# Side-chain replacements in a nanobody against lumazine-binding protein

The nanobody covers a mixed surface on lumazine-binding protein. Helices and strands contribute aromatic and aliphatic side chains, while lysines, arginines, serines and exposed backbone offer partners for polar groups.

The target sequence is: MNNTRIFVLVFLLAINFAYAQNSGEEMVKRTIDSFFEAFHQQDSMALKETVSKDIVLQTIGKDADGREVVKTDNFSHFLRSIVSIPVTTKFEEKIKSYNIQIDGAMANAWTNYEFWVNDSFSHCGVNSFQLFNDQGTYKIIYLIDTRRKEGCE

The starting nanobody sequence is: EVQLVESGGGLVQPGGSLRLSCAASGFPFDVHDMSWVRQAPGKGLEWVATIDSDGSLTYYVDSVKGRFTISRDNAKKSLYLQMNSLRAEDTAVYYCARILPFIFEFGFERDFGHRGQGTLVTVSS

Predicted structure:
Amino acid sequence: MNNTRIFVLVFLLAINFAYAQNSGEEMVKRTIDSFFEAFHQQDSMALKETVSKDIVLQTIGKDADGREVVKTDNFSHFLRSIVSIPVTTKFEEKIKSYNIQIDGAMANAWTNYEFWVNDSFSHCGVNSFQLFNDQGTYKIIYLIDTRRKEGCE
Amino acid sequence: EVQLVESGGGLVQPGGSLRLSCAASGFPFDVHDMSWVRQAPGKGLEWVATIDSDGSLTYYVDSVKGRFTISRDNAKKSLYLQMNSLRAEDTAVYYCARILPFIFEFGFERDFGHRGQGTLVTVSS
Repeated sequence: MNNTRIFVLVFLLAINFAYAQNSGEEMVKRTIDSFFEAFHQQDSMALKETVSKDIVLQTIGKDADGREVVKTDNFSHFLRSIVSIPVTTKFEEKIKSYNIQIDGAMANAWTNYEFWVNDSFSHCGVNSFQLFNDQGTYKIIYLIDTRRKEGCE
Repeated sequence: EVQLVESGGGLVQPGGSLRLSCAASGFPFDVHDMSWVRQAPGKGLEWVATIDSDGSLTYYVDSVKGRFTISRDNAKKSLYLQMNSLRAEDTAVYYCARILPFIFEFGFERDFGHRGQGTLVTVSS
């Protein structure tokens, strides 16, 4: 193999590696966007398709004394609560940014968000996702969020 | 059809007590956080208390801490507010409200999803 063929091969491998990294981040983003699209449409079956069977949902909130606590949610209760929201109540989680890291079949995402109800600002925070690439599709395996009304943006 | 019906309001002297009730129907009560909110004459809505879906966590506005107790009975689909040591500034229409999923904050929202018709509490000598 001459030097010209070696340089072309190295260049093509570098291009393919960069494309693969970009593709992985787009796949993670697609799963997150599909989760929130299903959430906004109140579509429990579509929500289930974006998550693992044993997903862990948590929220950091404050107790009566103002101490921060972690609340673990049951995913099936979460689904029932979402589909019970009247169609006359419009709600939207707006993802403001994505920060995605990938190591093989594992990914994480740090997303700043705003939450809106009937076109009025409700709160903001951060979602922290852990995802697993299940045979070519990322599934959410863990989601924890923070919520606040101050310090947004 | 979601319905929330508050009851138990009335006229009470300062230092007195009342127990408010809210009967819920038309939604899976046991998977929703619930709140009491109130509206004093000429004022906007004020958040009073919130209880999570299984009753394990409760939250109160500072002005009612130690005097009010929120509770729920998921089998009866009922929410309660025990109000002790009532003050004139507690005079308001009290509403039971369903909390939308992911709404943590225990200030209030303009729209909590649904709230009932309210029950009037008047604290006056």

Numbering runs sequentially along each chain and follows no antibody convention. All structures and binding effects described here are computed predictions, not experimental findings.

At the start, the binder's first recognition loop, CDR1, lies along the target helix bearing His77, Arg80 and Ser84. CDR2 meets target residues 62 to 64 and Lys71, and CDR3 reaches from that helix to the strands bearing target Phe115 and Arg147. Each trial modifies the baseline, the best design so far, and is compared with it.

## Trial 1: p.Phe108Asp and p.Gly113Asp

With p.Phe108Asp and p.Gly113Asp in CDR3, predicted binding comes out stronger than for the starting design. Binder Phe108 only grazes target Lys149, and its successor has no lasting contact. Position 113 trades a faint contact with target Thr89 for one with Pro86. These contacts do not explain the gain. Both replacements enter the baseline.

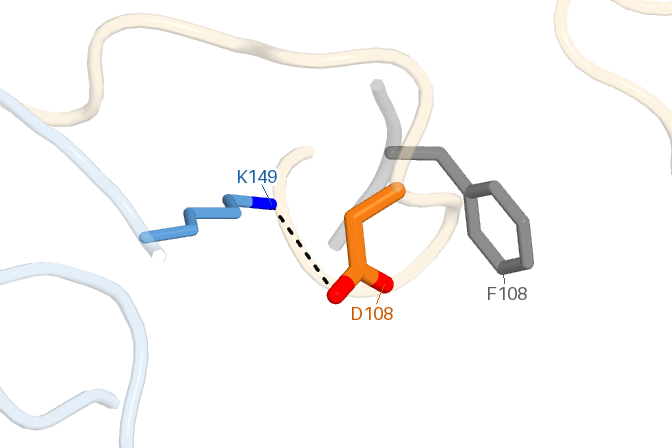
The p.Phe108Asp site is shown with target Lys149, with the old side chain gray, the new one orange and the target residue blue. The close-ups each come from a single predicted structure, whose polar contacts are dashed; only those that persist from model to model count as bonds in the text.

## Trial 2: p.Ile103Asn

In our computational screen, p.Ile103Asn is predicted to leave binding about unchanged. In CDR3, Ile103 brushes target Val117, Ser122 and Arg147, whereas asparagine forms hydrogen bonds to Ser122 and His123. The new bonds may only repay the cost of taking an amide out of water. The baseline stands.

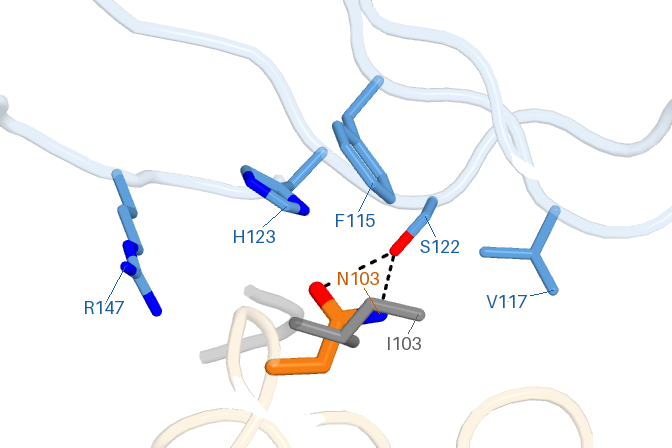
The p.Ile103Asn site is shown with target Phe115, Val117, Ser122, His123 and Arg147.

## Trial 3: p.Ile103Thr

The status of p.Ile103Thr is predicted affinity roughly retained. Threonine rests against target Phe115 in place of isoleucine's glancing contacts, and binder Asp111 gains a hydrogen bond to target Ser122. However, packing on target Lys71 and Ile82 is reduced, and binder Arg110 approaches the like charge of target Lys149. These changes may cancel, and the replacement is not kept.

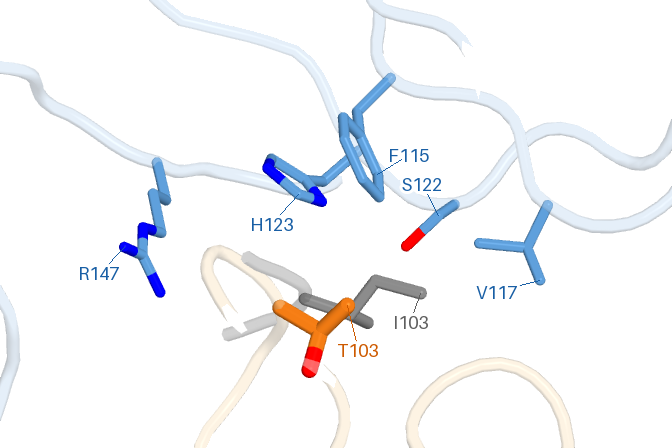
The p.Ile103Thr site is shown with target residues including Phe115 and Ser122.

## Trial 4: p.Arg98Thr and p.Leu100Ile

With p.Arg98Thr and p.Leu100Ile in CDR3, modelled binding comes out about equal to the baseline. Threonine gives up the arginine's marginal contacts with target Ser84 and Pro86. Isoleucine, branching nearer the backbone than leucine, keeps target Thr89 but loses Val117. Elsewhere, binder Phe102 gains target Ile85 and binder Pro28 leaves target Ser84. Neither replacement is carried forward.

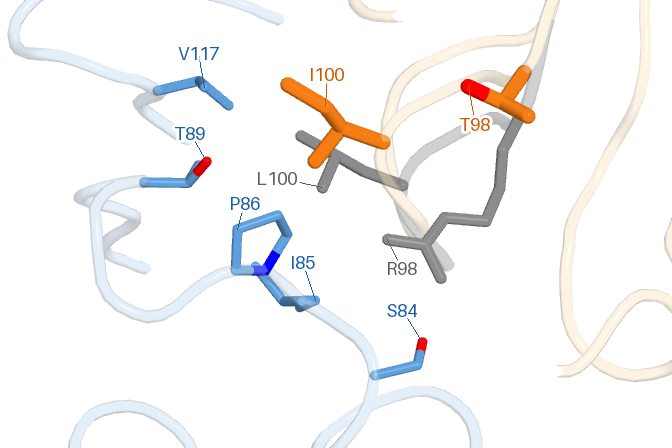
The p.Leu100Ile and p.Arg98Thr sites are shown with target Ser84, Ile85, Pro86, Thr89 and Val117.

## Trial 5: p.Ile103Leu and p.Phe106Tyr

Our screen predicts that p.Ile103Leu with p.Phe106Tyr leaves binding much the same. Binder Leu103 settles against target Phe115, while Tyr106 loses the phenylalanine's packing on target Arg147, Arg148 and Lys149. Binder Leu57 also leaves target Lys71. Either the lost contacts are worth little or the leucine compensates. The baseline is unchanged.

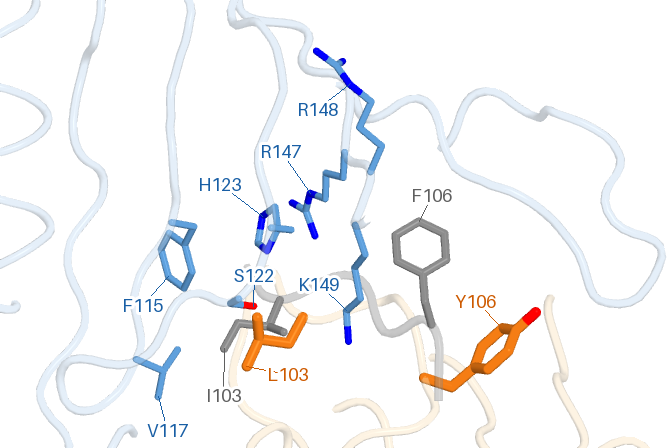
The p.Ile103Leu and p.Phe106Tyr sites are shown with target residues including Phe115, Arg147, Arg148 and Lys149.

## Trial 6: p.Ile103Ser and p.Phe104Leu

For p.Ile103Ser with p.Phe104Leu, computed affinity is approximately retained. Binder Ser103 makes a backbone hydrogen bond to target Arg147. Where binder Phe104 lies against that arginine alone, leucine also meets target His123, Arg148 and Lys149. A broader contact brings no evident advantage, perhaps because binder Arg110 again nears target Lys149. The pair is set aside.

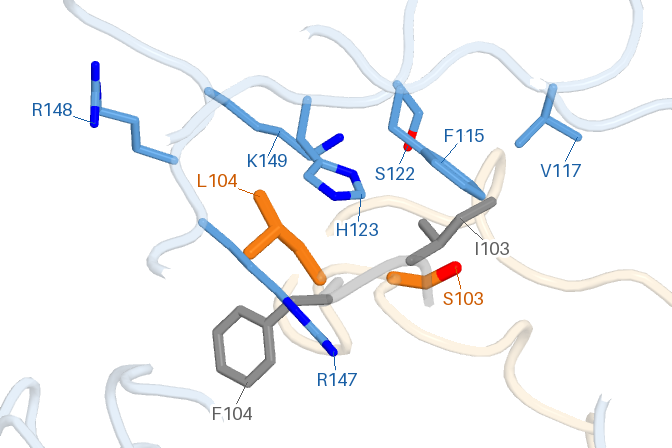
The p.Phe104Leu and p.Ile103Ser sites are shown with target residues including His123, Arg147, Arg148 and Lys149.

## Trial 7: p.Arg98Tyr and p.Phe102Asp

With p.Arg98Tyr and p.Phe102Asp, predicted binding comes out far weaker. In the baseline, binder Arg98 hardly reaches the target, but Phe102 of CDR3 sits among target Phe39, Phe78, Ile82 and Phe115, its backbone hydrogen-bonded to target His123 and Arg147. The variant cannot be placed reliably. A small charged group in this hydrophobic pocket is the likely cause, although the tyrosine may contribute. Both are discarded.

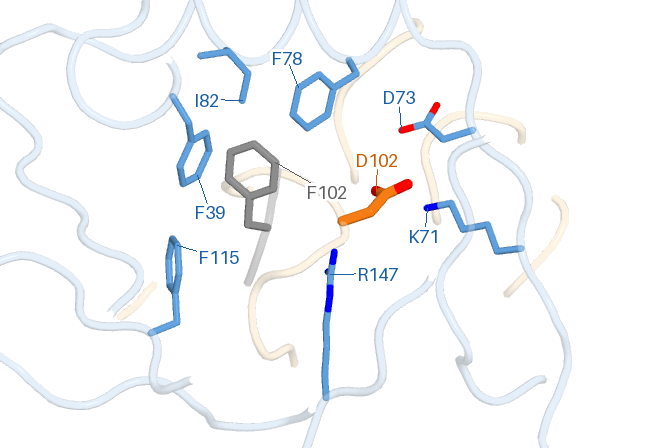
The p.Phe102Asp site, with the variant laid onto the earlier design's pose, is shown with target residues including Phe39, Phe78, Ile82 and Phe115.

## Trial 8: p.Thr58Ser and p.Asp108Ala

In our screen, p.Thr58Ser with p.Asp108Ala is predicted to make little difference to binding. At position 58 in CDR2, serine skims target Asp63 and Ala64 as threonine does. Neither residue at binder position 108 holds a steady contact, and the result suggests that the charge introduced there in trial 1 is dispensable. The baseline stands.

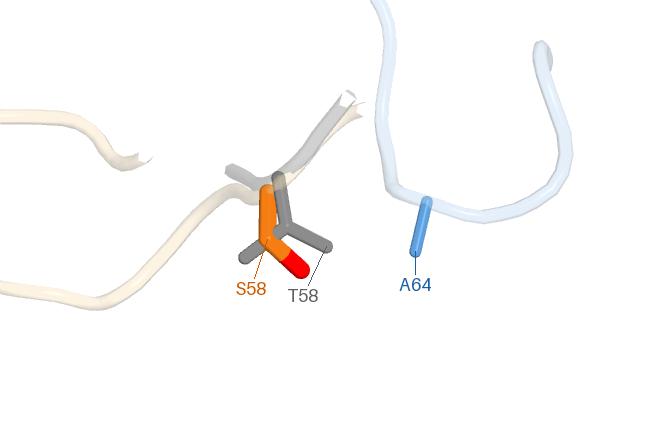
The p.Thr58Ser site is shown with target Ala64.

## Trial 9: p.Phe102Glu

The status of p.Phe102Glu is predicted affinity diminished. The ring that occupies the target's hydrophobic pocket is gone, and no dependable bound arrangement emerges. Because this replacement comes alone, the loss belongs to binder position 102. A carboxylate is costly to strip of water and is presumably a poor partner for these nonpolar walls. Phenylalanine stays.

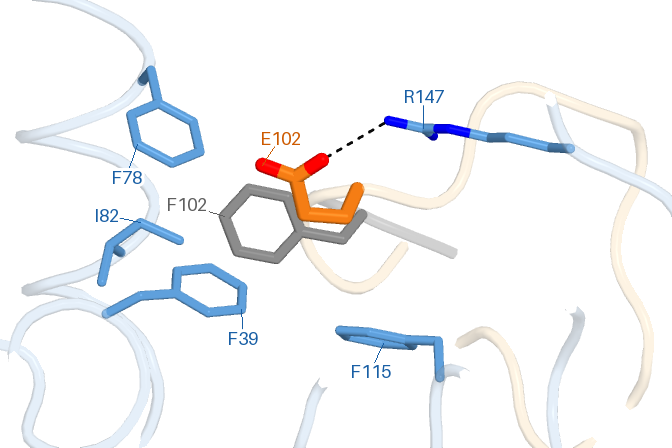
The p.Phe102Glu site is shown with target Phe39, Phe78, Ile82, Phe115 and Arg147.

## Trial 10: p.Pro28Gln and p.Val31Tyr

With p.Pro28Gln and p.Val31Tyr in CDR1, modelled binding comes out weaker. Glutamine loses the proline's contact with target Ser84. Tyrosine keeps target His77 and Arg80 and adds a hydrogen bond to the latter, but loses Ser81. Despite new CDR2 contacts, two polar links disappear: the salt bridge from binder Asp30 to target Arg80 and the hydrogen bond from binder His32 to target Ser84. The larger residues may unsettle the loop's fit along the helix, and neither is kept.

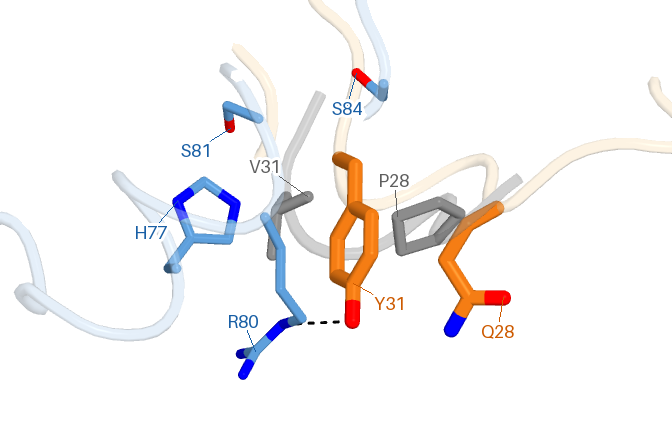
The p.Val31Tyr and p.Pro28Gln sites are shown with target His77, Arg80, Ser81 and Ser84.

## Trial 11: p.Asp30Gln and p.Tyr59Phe

Our screen predicts that p.Asp30Gln with p.Tyr59Phe weakens binding. Neutral glutamine in CDR1 gives up the salt bridge to target Arg80. In CDR2, phenylalanine lies against target Lys62 and Asp63 but, lacking a hydroxyl, loses the hydrogen bond to the Lys62 backbone. Either loss could account for the result, as could binder Arg110 nearing target Lys149. The baseline is unchanged.

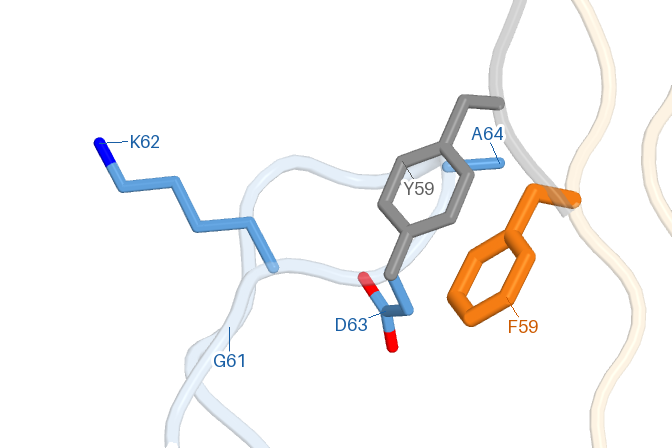
The p.Tyr59Phe site is shown with target Gly61, Lys62, Asp63 and Ala64.

## Trial 12: p.Thr58Trp and p.Pro101His

For p.Thr58Trp with p.Pro101His, computed affinity falls below the baseline. Binder Thr58 has only slight contact with target Asp63 and Ala64, while Pro101 in CDR3 rests on target Ile85. The variant's placement is too uncertain to assign new contacts. Proline may shape the loop beside binder Phe102, but tryptophan's bulk could also interfere. Neither replacement is kept.

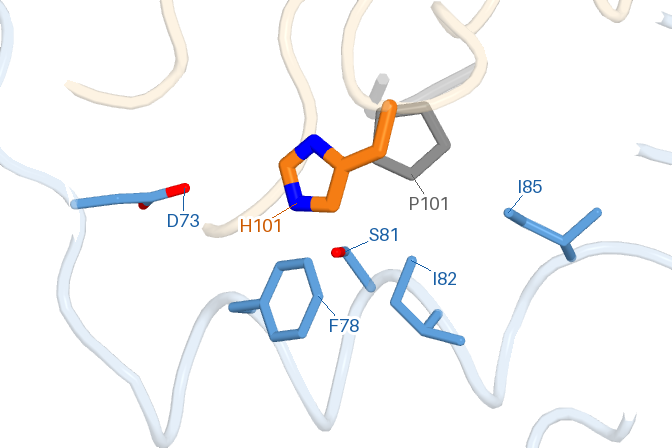
The p.Pro101His site is shown with target Asp73, Phe78, Ser81, Ile82 and Ile85.

## Trial 13: p.Asp52Tyr and p.Phe102Arg

With p.Asp52Tyr and p.Phe102Arg, predicted binding comes out weaker. The first removes the CDR2 carboxylate that pairs with target Lys71, and the second exchanges the pocket-filling ring for a positive charge. No trustworthy structure of the complex results. Both changes are plausibly harmful, though their shares cannot be separated. The baseline stands.

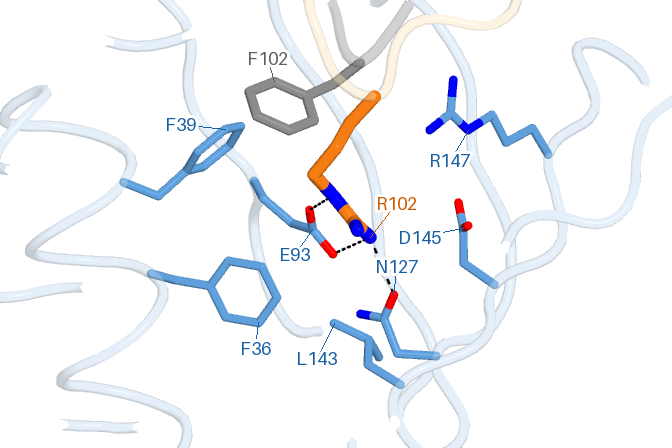
The p.Phe102Arg site is shown with target residues including Phe36, Phe39, Glu93 and Asp145.

## Trial 14: p.His32Leu and p.Phe106Val

In our screen, p.His32Leu with p.Phe106Val is predicted to leave binding about level. In CDR1, leucine exchanges the histidine's hydrogen bond to target Ser84 for packing on Ser81. In CDR3, valine loses the ring's contacts with target residues 147 to 149. Together with trial 5, this suggests that packing by binder position 106 matters little. The pair is not adopted.

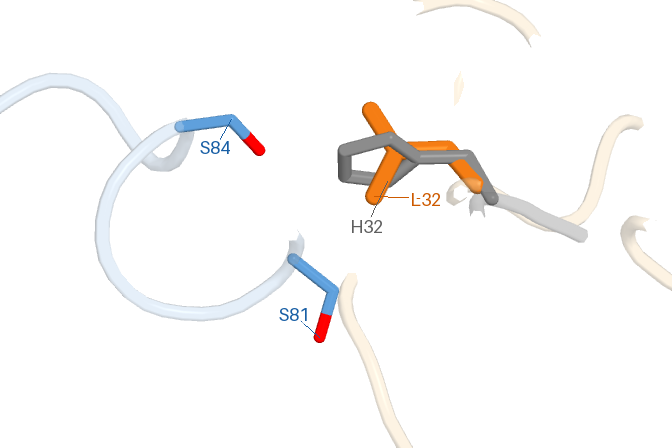
The p.His32Leu site is shown with target Ser81 and Ser84.

## Trial 15: p.Asp111Phe

The status of p.Asp111Phe is predicted affinity greatly improved. Asp111 in CDR3 has no stable partner on the target, whereas phenylalanine lies against target Phe115, Val117 and Ser122. Covering this largely nonpolar strand surface probably supplies much of the gain. Binder Phe104 also picks up target His123 and Lys149, and binder Glu105 forms a salt bridge with that lysine, although CDR2 loses packing on target Lys71. The replacement joins the baseline.

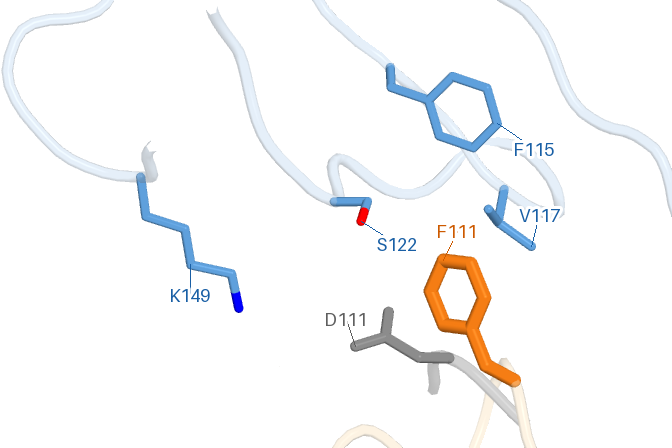
The p.Asp111Phe site is shown with target Phe115, Val117, Ser122 and Lys149.

## Trial 16: p.Phe102Asn

With p.Phe102Asn, modelled binding comes out far weaker than for the new baseline. Of the ring's partners, target Phe39, Phe78, Ile82 and Phe115, asparagine keeps only Phe78. The nanobody shifts, and its Phe104 loses target His123 and Arg148. Since asparagine is neutral, the problem shared by the variants at position 102 appears to be the loss of a large hydrophobic group. Phenylalanine stays.

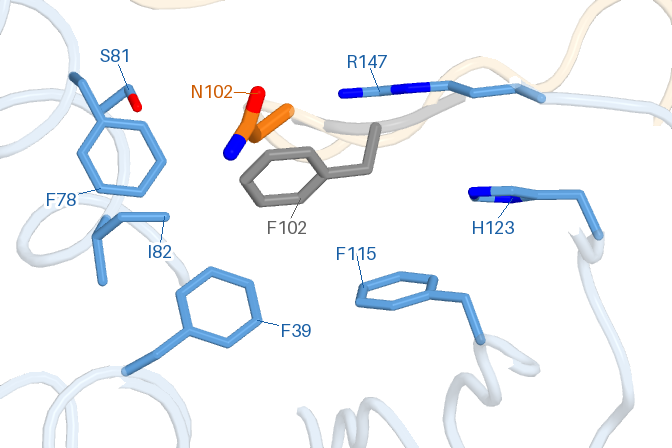
The p.Phe102Asn site is shown with target residues including Phe39, Phe78, Ile82 and Phe115.

## Trial 17: p.Ile103Asn and p.Phe106Pro

Our screen predicts that p.Ile103Asn with p.Phe106Pro strengthens binding. Binder Asn103 makes a backbone hydrogen bond to target Arg147, which isoleucine only brushes. Position 106 has no steady contact before or after. Binder Leu100, Arg110 and Asp113 gain packing on target Ile85, Val117 and Pro86, respectively, while some contact with target Lys149 and Ser120 is lost. Proline may stiffen CDR3 in a useful shape, but asparagine's neutral result in trial 2 comes from a different baseline, so neither earns sole credit. Both are carried forward.

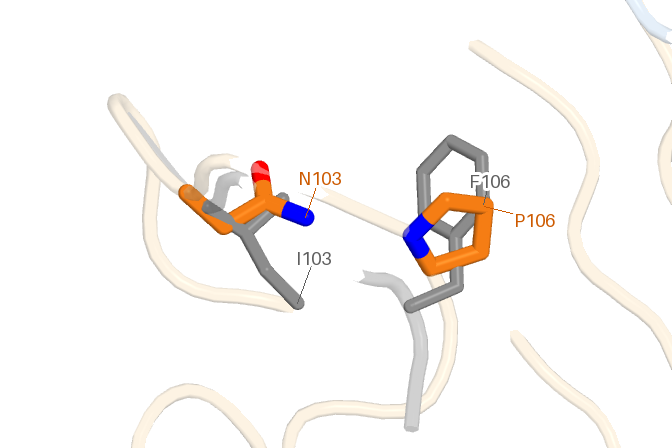
The p.Ile103Asn and p.Phe106Pro sites are shown, with no target residue close enough to be drawn.

## The resulting design

The best design overall carries p.Ile103Asn, p.Phe106Pro, p.Phe108Asp, p.Asp111Phe and p.Gly113Asp. It is predicted to bind far better than the start, and its interface is modelled with confidence.

Its sequence is: EVQLVESGGGLVQPGGSLRLSCAASGFPFDVHDMSWVRQAPGKGLEWVATIDSDGSLTYYVDSVKGRFTISRDNAKKSLYLQMNSLRAEDTAVYYCARILPFNFEPGDERFFDHRGQGTLVTVSS

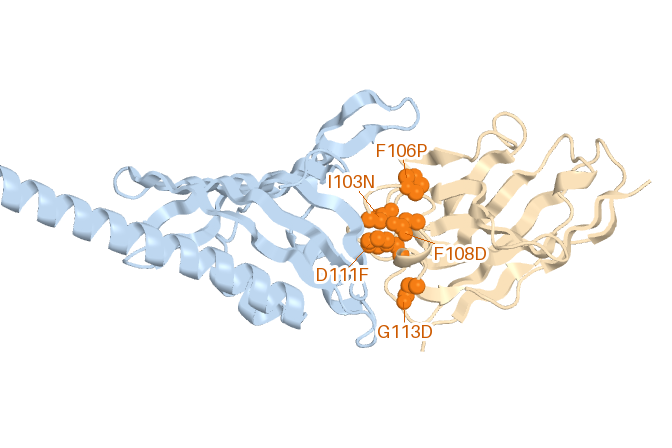
The whole final complex is shown with the target pale blue, the binder pale orange and the side chains that differ from the start as orange spheres.

## What this target wants from a binder

The predictions favor two aromatic anchors in CDR3: Phe102 in the pocket formed by target Phe39, Phe78, Ile82 and Phe115, and Phe111 over target Phe115, Val117 and Ser122. Around them, binder Leu100, Pro101 and Phe104 supply nonpolar packing, and Glu105 pairs with target Lys149. Binder positions 103 and 106 tolerate varied side chains, with asparagine and proline favored as a pair alongside Phe111.

Outside CDR3, where the evidence comes from paired replacements, the predictions favor compact residues at binder positions 28 and 31, acids at 30 and 52 facing target Arg80 and Lys71, and a tyrosine at 59 bonded to the backbone of target Lys62. They disfavor bulkier residues at 28 and 31, removal of those polar links and, above all, a charged or polar side chain at binder position 102.